# Fitting a minibinder to the KfrA DNA-binding domain

The surface this minibinder covered was mostly one long helix, striped with leucines and edged with charged side chains, plus a smaller patch nearer the N-terminus. It belonged to a KfrA N-terminal DNA-binding domain-containing protein from Shewanella.

Target sequence: MSQIDQVLAAAKALADRGKLPSVALLKSQLSNNIPLPILIKGLQQFKAMPKAEQARLVGQVEVEAEVVIADPSPEQAVARLTQELKQLKAAYQQLDERLTRLESQEKTA

Starting binder, 77 residues in three helices: SYYEIDKMEKEYKEKIKNAKTSKDFREIKKELFDEADKVLEEMKKNGITDYYIIELYTLIELMPELLPHIEEYLENN

A model of the two together, with the target as the first chain:
């Protein structure tokens, strides 16, 4: 069972109980320390599904809600994403210089 | 609303797949980064929600997808 499938099943189980699935709830419901990017992607996939598709999911992930000491908060999720964005901006800046040099060559062809 | 994020992701993936020129790459890059910055600003104004987190994550995940296409373009030119 993939980690995405585990997230989808947990989101379905929460929705079946009348709870709104969230990153925090999924983290507390899943005992295997699923990486945060996978939690976010799985939640996005679940919430983007038509309700008919959601109903076809099997929401039987056994939830052993242990006291979670280091659950990521929404603020921590944003801080991580902001750091990743900063790294991507730096990587693209270098690539942007290469594109600019190529564009100059195209104009002088 | 979450369906709009899924639709946005699919549209960007199609744009990236069809990008052919340095101008195409620069336009897609600018759009992705500008939209990600807007989401961060909305979070500051309106608070952090699952919708904004998912939207930001989606935009950030799309950014590295453009890199192989740019690298291929640079190798071929």
């Amino acid at each position: 069972m993939s980690q995405i499938d585990q997230v989808l099943a947990a989101a379905k189980a929460l929705a079946d109980r009348g709870k709104l699935p969230s990153v925090a709830l999924l983290k507390s419901q899943l005992s295997n320390n699923i990486p945060l990017p996978i939690l976010i992607k799985g939640l996005q996939q679940f919430k983007a599904m038509p309700k008919a598709e959601q109903a076809r999911l099997v929401g039987q992930v056994e939830v052993e809600a242990e006291v979670v000491i280091a659950d990521p908060s929404p603020e921590q999720a944003v801080a991580r994403l902001t750091q990743e964005l900063k790294q991507l901006k730096a990587a693209y800046q270098q690539l942007d210089e290469r594109l600019t040099r190529l564009e100059s060559q195209e104009k002088t062809a | 609303s979450y369906y709009e994020i899924d639709k946005m992701e699919k549209e960007y993936k199609e744009k990236i797949k069809n990008a052919k020129t340095s101008k195409d790459f620069r336009e897609i890059k600018k759009e992705l980064f500008d939209e990600a910055d807007k989401v961060l600003e909305e979070m500051k104004k309106n608070g952090i929600t699952d919708y904004y987190i998912i939207e930001l994550y989606t935009l950030i995940e799309l950014m590295p997808e453009l890199l192989p296409h740019i690298e291929e373009y640079l190798e071929n030119n």

All structures and binding outcomes here came from a predictive model, with nothing measured in an assay. Each mutant was built on the incumbent, the best design so far. Substitutions were always in the binder, and the partners they touched belonged to the target.

## Ser22His/Phe33Gln/Leu40Trp

Binder Ser22 hydrogen-bonded to Glu103, Phe33 lay against Leu88, Lys89 and Tyr92, and Leu40 grazed the long helix. Replacing them was expected to reduce affinity sharply. No reliable binding pose emerged, possibly because glutamine could not match the ring's nonpolar packing.

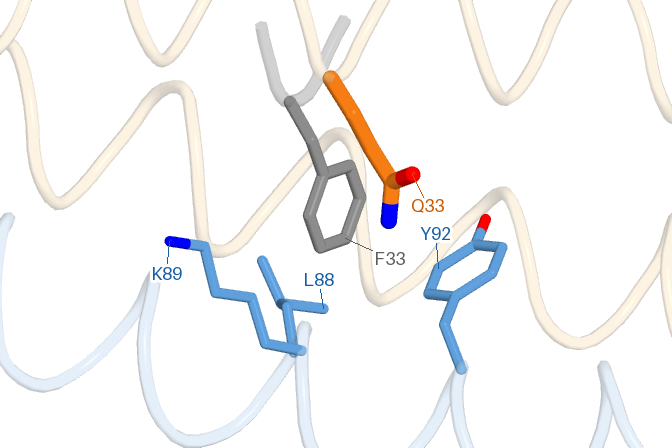
Phe33Gln overlaid on the earlier pose, with the old side chain gray, the new orange, and target Leu88, Lys89 and Tyr92 blue. Dashes in these pictures mark polar contacts in a single prediction; only those that persist from model to model count as bonds in the text.

## Ile54Thr/Glu61Gln/Pro68Lys

Ile54 brushed target Ile40, while Glu61 and Pro68 had no lasting partners. This mutant was expected to enhance affinity and became the incumbent. Thr54 hydrogen-bonded to the Ala24 backbone and Gln61 to Lys27, while Lys68 stayed free. Neutral polar groups apparently suited the smaller patch.

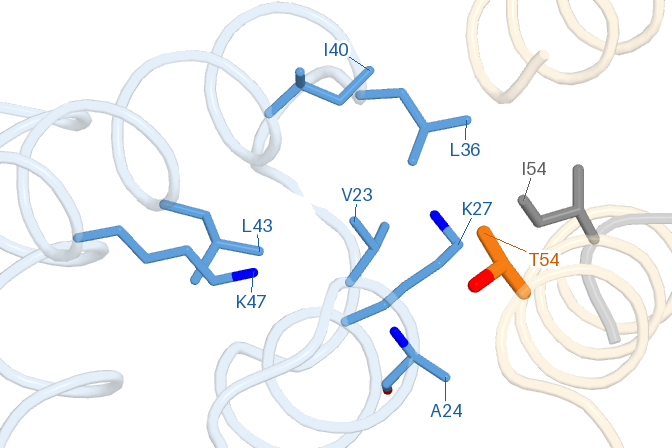
Ile54Thr near target Val23, Ala24 and Ile40.

## Tyr2Met/Asp6Glu/Ser22Met

Tyr2 rested on target Val23 and Ile40, Asp6 on Leu36 and Pro37; binder Ser22 bonded to Glu103. A large drop in affinity was predicted. Met2 scarcely reached its partners and Met22 lost the hydrogen bond, probably loosening both ends of the interface.

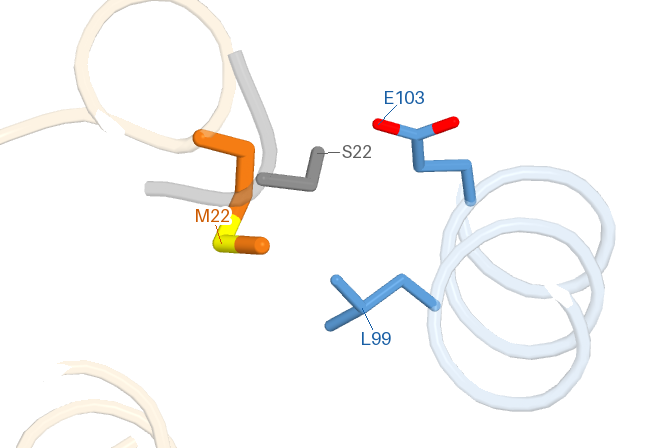
Ser22Met beside target Leu99 and Glu103.

## Asp6Glu/Gln61Asn/Ile70Glu

Asp6 touched target Leu36 and Pro37, Gln61 bonded to Lys27, and Ile70 covered Tyr92, Leu95 and Leu99. These substitutions were expected to reduce affinity greatly. The shorter Asn61 lost contact, and Glu70 put a charge against leucines near Asp96, likely inviting repulsion.

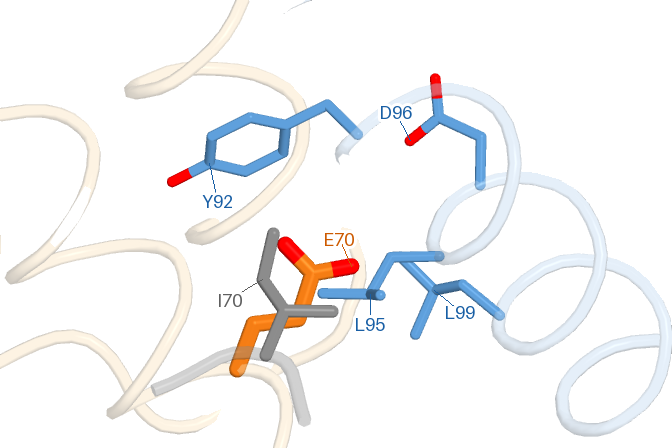
Ile70Glu among target Tyr92, Leu95, Asp96 and Leu99.

## Tyr3Trp/Leu40Arg/Tyr73Trp

Tyr3 met target Pro37 and Ile40, Tyr73 met Leu99 and Leu102, and binder Leu40 was peripheral. Expected affinity hardly moved, so the incumbent stayed. Both tryptophans kept those partners, suggesting room for larger rings, although Arg40 approached the similarly charged Lys89.

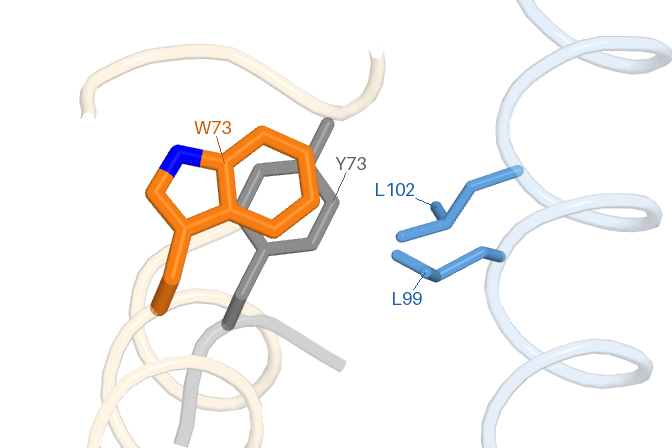
Tyr73Trp with target Leu99 and Leu102.

## Asp50Asn/Ile60Leu/Asn77Ser

Asp50 hydrogen-bonded to target Ser22 and the backbone of Val23 and Ala24; Ile60 touched Leu81, and Asn77 touched Leu102. Predicted affinity fell steeply. Leu60 and Ser77 kept contact, but Asn50 lost the whole network, which probably favored a carboxylate facing the amides at a helix's start.

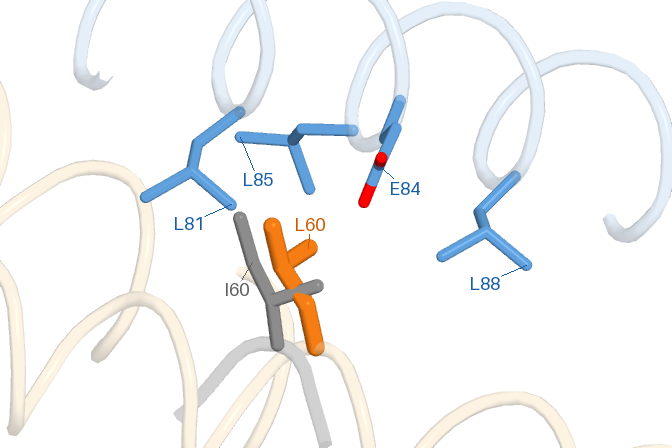
Ile60Leu near target Leu81 and Leu85.

## Ile60Val/Met63Leu/Leu67Lys

Ile60, Met63 and Leu67 followed the target's stripe from Leu81 to Leu95. Changing them was expected to leave affinity about the same, and none was kept. Val60 retained Leu81, while Lys67 still lay along Tyr92 and Leu95, its hydrocarbon stem plausibly standing in for leucine.

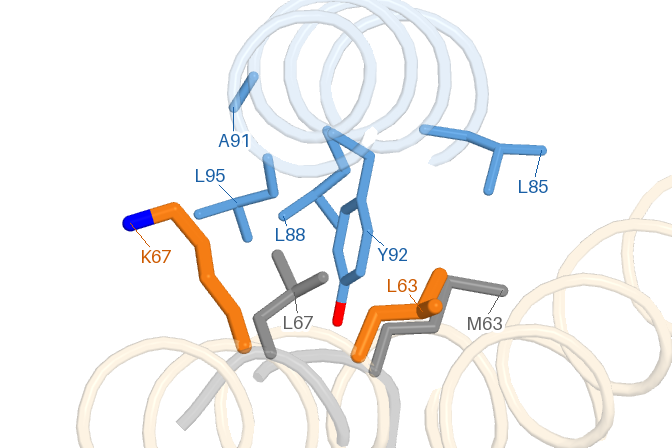
Leu67Lys and Met63Leu along target Leu88, Tyr92 and Leu95.

## Tyr3Phe/Ala36Pro/Tyr73Leu

Tyr3 contacted target Pro37 and Ile40, binder Ala36 faced Leu85, and Tyr73 spanned Leu99 and Leu102. The mutant was expected to reduce affinity. Phe3 disengaged and Leu73 lost Leu99; proline may also have strained the binder's second helix.

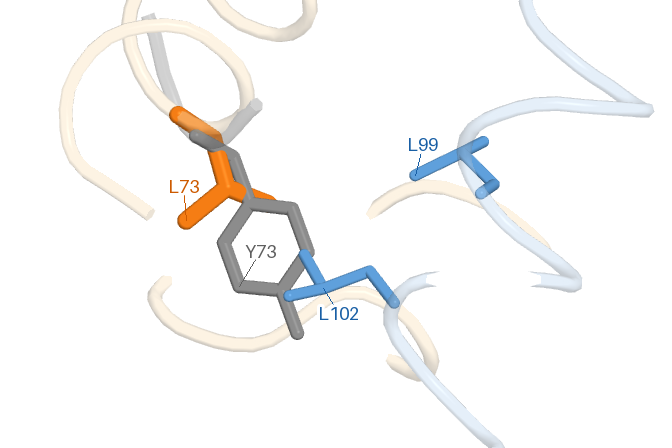
Tyr73Leu beside target Leu99 and Leu102.

## Tyr2Trp/Leu56Phe/Ile60Leu

Tyr2 sat on target Val23 and Ile40, while Leu56 and Ile60 shared Leu81. Much weaker binding was predicted. Those contacts survived, and both Phe56 and Leu60 added Leu85, so the contacts did not explain the loss.

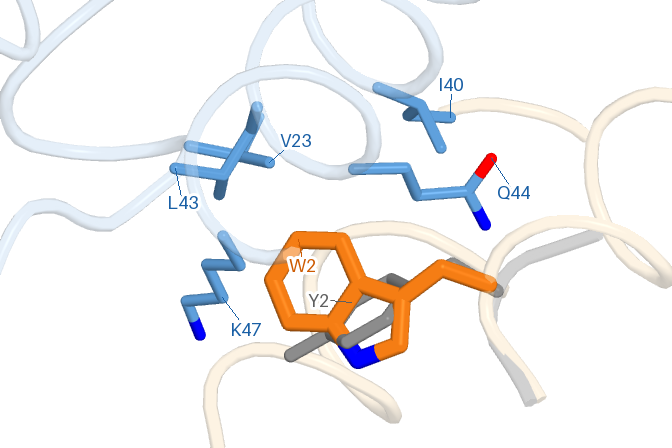
Tyr2Trp near target Val23 and Ile40.

## Met63Glu/Ile70Val/Tyr73Leu

Met63 covered target Leu85 and Leu88, with Ile70 and Tyr73 continuing from Tyr92 to Leu102. Here the changes were expected to reduce affinity. Glu63 kept only Leu88, Val70 just skimmed Leu99, and Leu73 lost contact, suggesting too little nonpolar bulk remained.

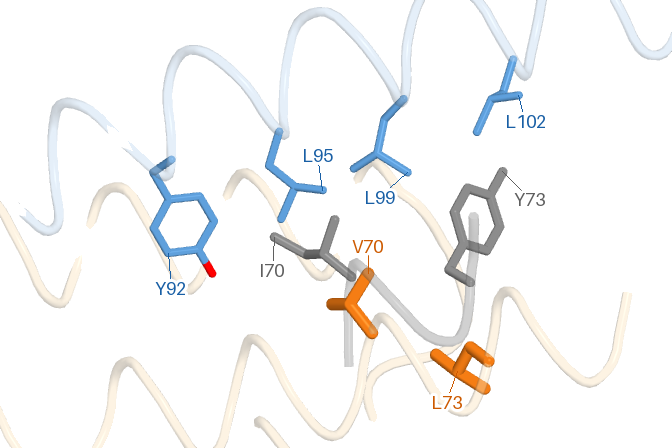
Ile70Val and Tyr73Leu opposite target Tyr92, Leu95, Leu99 and Leu102.

## Ile48Val/Leu74His/Asn77Trp

The loop residue Ile48 touched target Pro74, Glu75 and Val78; binder Leu74 met Arg98 and Leu99, and Asn77 met Leu102. Expected affinity dropped substantially. Val48 lost Glu75, His74 traded Arg98 for Leu102, and Trp77 found no stable partner, perhaps weakening the hold at both ends of the long helix.

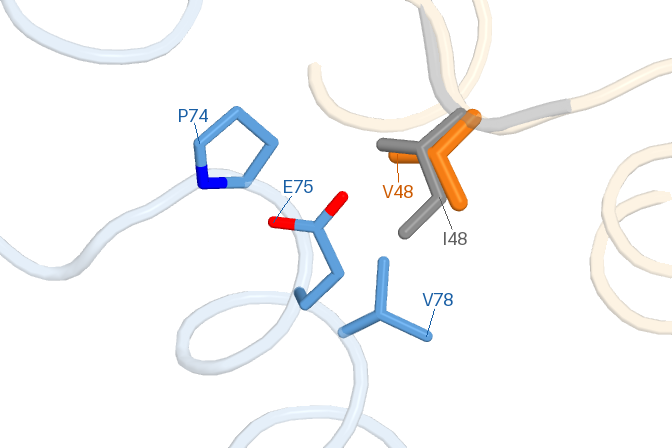
Ile48Val with target Pro74, Glu75 and Val78.

## Tyr2Thr/Arg26Lys/Ile53Val

Arg26 formed salt bridges with target Asp96 and Glu103. Tyr2 covered Val23 and Ile40, and Ile53 touched Ala24, Pro74 and Val78. The combination was expected to reduce affinity. Thr2 and Val53 switched partners, and Lys26 lost Asp96, possibly because an amine spans less than arginine's guanidinium group.

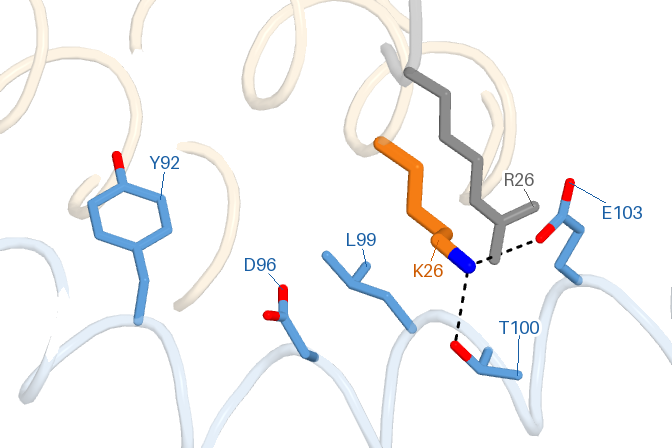
Arg26Lys facing target Asp96, Thr100 and Glu103.

## Tyr2Ile/Ile60Leu/Tyr73Leu

Tyr2 lay on the smaller patch, Ile60 on target Leu81, and Tyr73 on Leu99 and Leu102. The prediction was for far lower affinity. Ile2 lost Val23 and Leu73 lost Leu99. Leu60 again added Leu85 in a heavily losing mutant, hinting that this position preferred a beta-branched side chain.

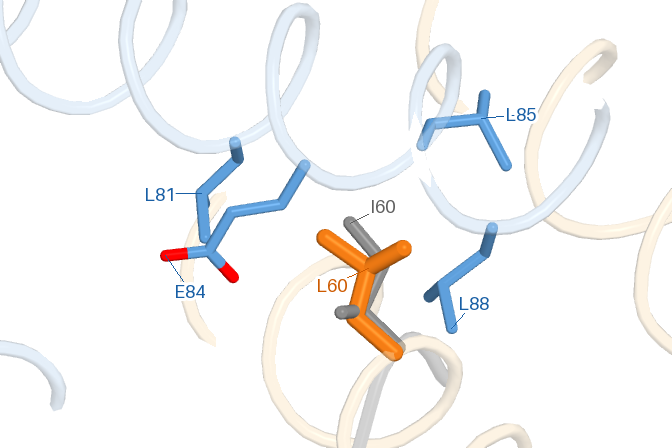
Ile60Leu alongside target Leu81, Glu84, Leu85 and Leu88.

## Tyr2Lys/Tyr3Ala/Leu40Tyr

The two tyrosines covered target Val23, Pro37 and Ile40, whereas binder Leu40 hardly reached Val78, Thr82 and Leu85. This set was expected to reduce affinity severely. Tyr40 gained hydrogen bonds to Thr82, but Lys2 and Ala3 disengaged, and the lost aromatic packing probably mattered more.

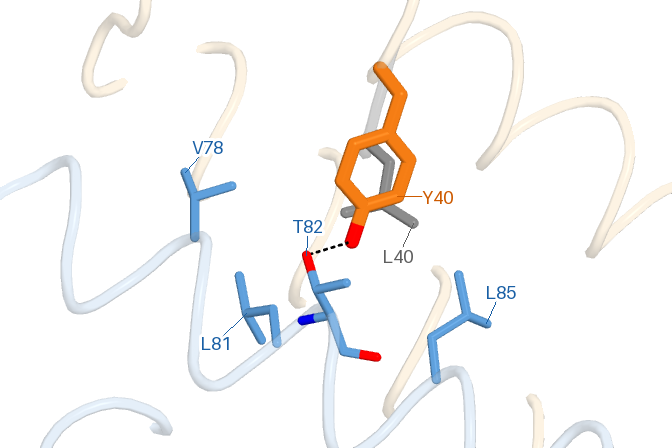
Leu40Tyr near target Val78, Thr82 and Leu85.

## Ala36Leu/Ile48Val/Leu56Val

Binder Ala36 touched Leu85, Leu56 touched Leu81, and Ile48 rested on Pro74, Glu75 and Val78. Modelled affinity declined. The replacements kept these partners except that Val48 again lost Glu75, so isoleucine's extra reach may have been useful.

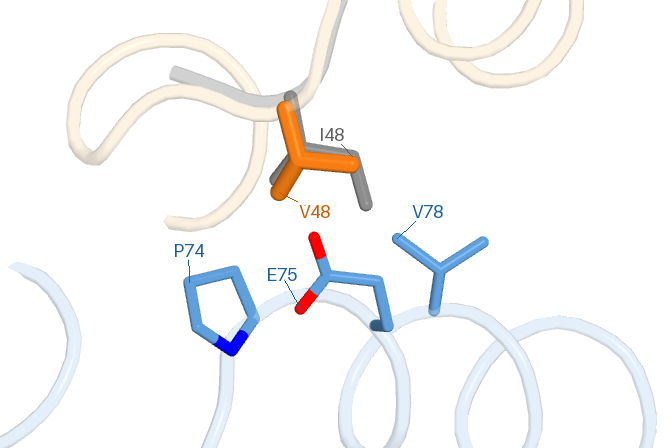
Ile48Val beside target Pro74, Glu75 and Val78.

## Tyr57Leu/Pro64Thr/Leu67Lys

Tyr57 lay between target Lys27, Ser28 and Leu81 and hydrogen-bonded to Arg80. Pro64 touched Leu88, and Leu67 touched Tyr92 and Leu95. Together, the substitutions were expected to enhance affinity greatly, and all were carried into a new incumbent.

Leu57 kept the packing without the Arg80 bond, Thr64 only grazed Leu88, and Lys67 added Ala91 and a bond from its backbone to Tyr92. Since Leu67Lys had earlier appeared in a neutral mutant, a better fit at position 57 or removing proline from the third helix may have contributed, though neither was tested alone.

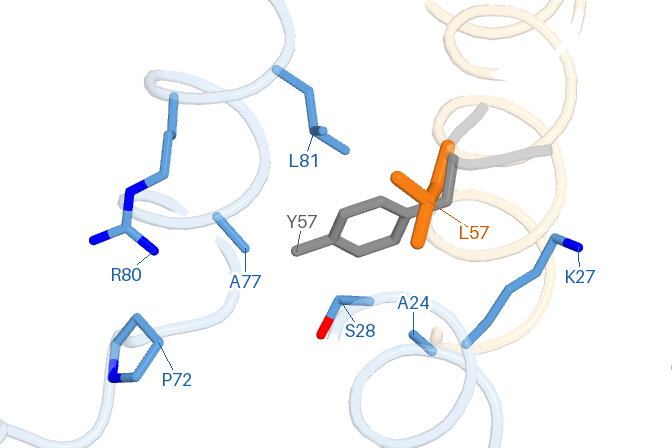
Tyr57Leu among target Lys27, Ser28, Arg80 and Leu81.

## Lys13Ser/Thr54Val/Met63Leu

Lys13 and Thr54 hydrogen-bonded to the target backbone at Asn32 and Ala24, respectively, and Met63 covered Leu85 and Leu88. Relative to the new incumbent, this mutant was expected to reduce affinity. Both bonds vanished and Leu63 left those leucines, losses that Val54's added packing apparently could not offset.

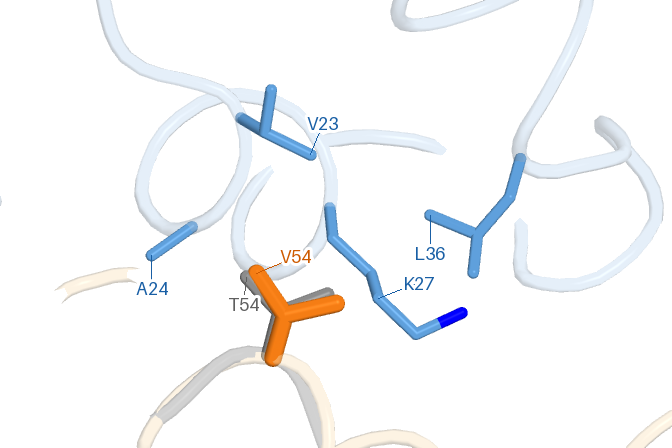
Thr54Val near target Val23, Ala24 and Leu36.

## What the predictions favored

The best design carried Ile54Thr/Tyr57Leu/Glu61Gln/Pro64Thr/Leu67Lys/Pro68Lys, a combination expected to enhance affinity greatly over the start.

Final sequence: SYYEIDKMEKEYKEKIKNAKTSKDFREIKKELFDEADKVLEEMKKNGITDYYITELLTLIQLMTELKKHIEEYLENN

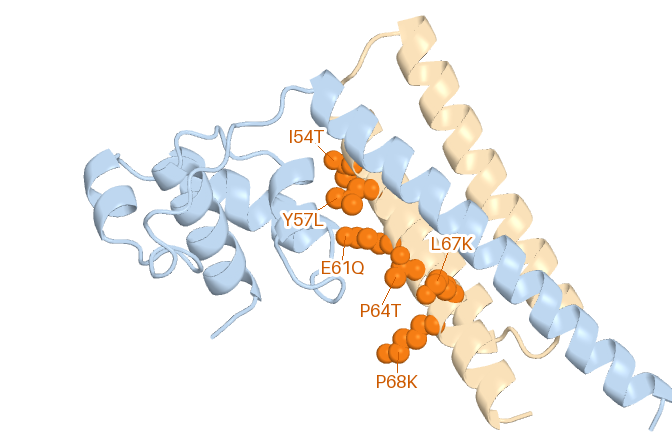
The final complex, with the target pale blue, the binder pale orange and the substituted side chains as orange spheres.

Because substitutions came in groups, the lessons for single positions remained inferences. Along the target's long helix, the predictions favored nonpolar coverage from binder Phe33, Ile48, Leu56, Leu57, Met63 and Ile70, with isoleucine or valine at 60 and a large ring at 73. On the smaller patch they favored binder Tyr2, with tyrosine or tryptophan at 3.

Around that packing, they favored well-matched polar groups: binder Arg26 between target Asp96 and Glu103, Asp50 and Thr54 at the target backbone around Ala24, and Gln61 reaching Lys27. They argued against shortening those side chains or removing their bonding groups, placing acids on the leucine stripe, stripping the aromatic rings at 2, 3, 33 or 73, and putting leucine at 60.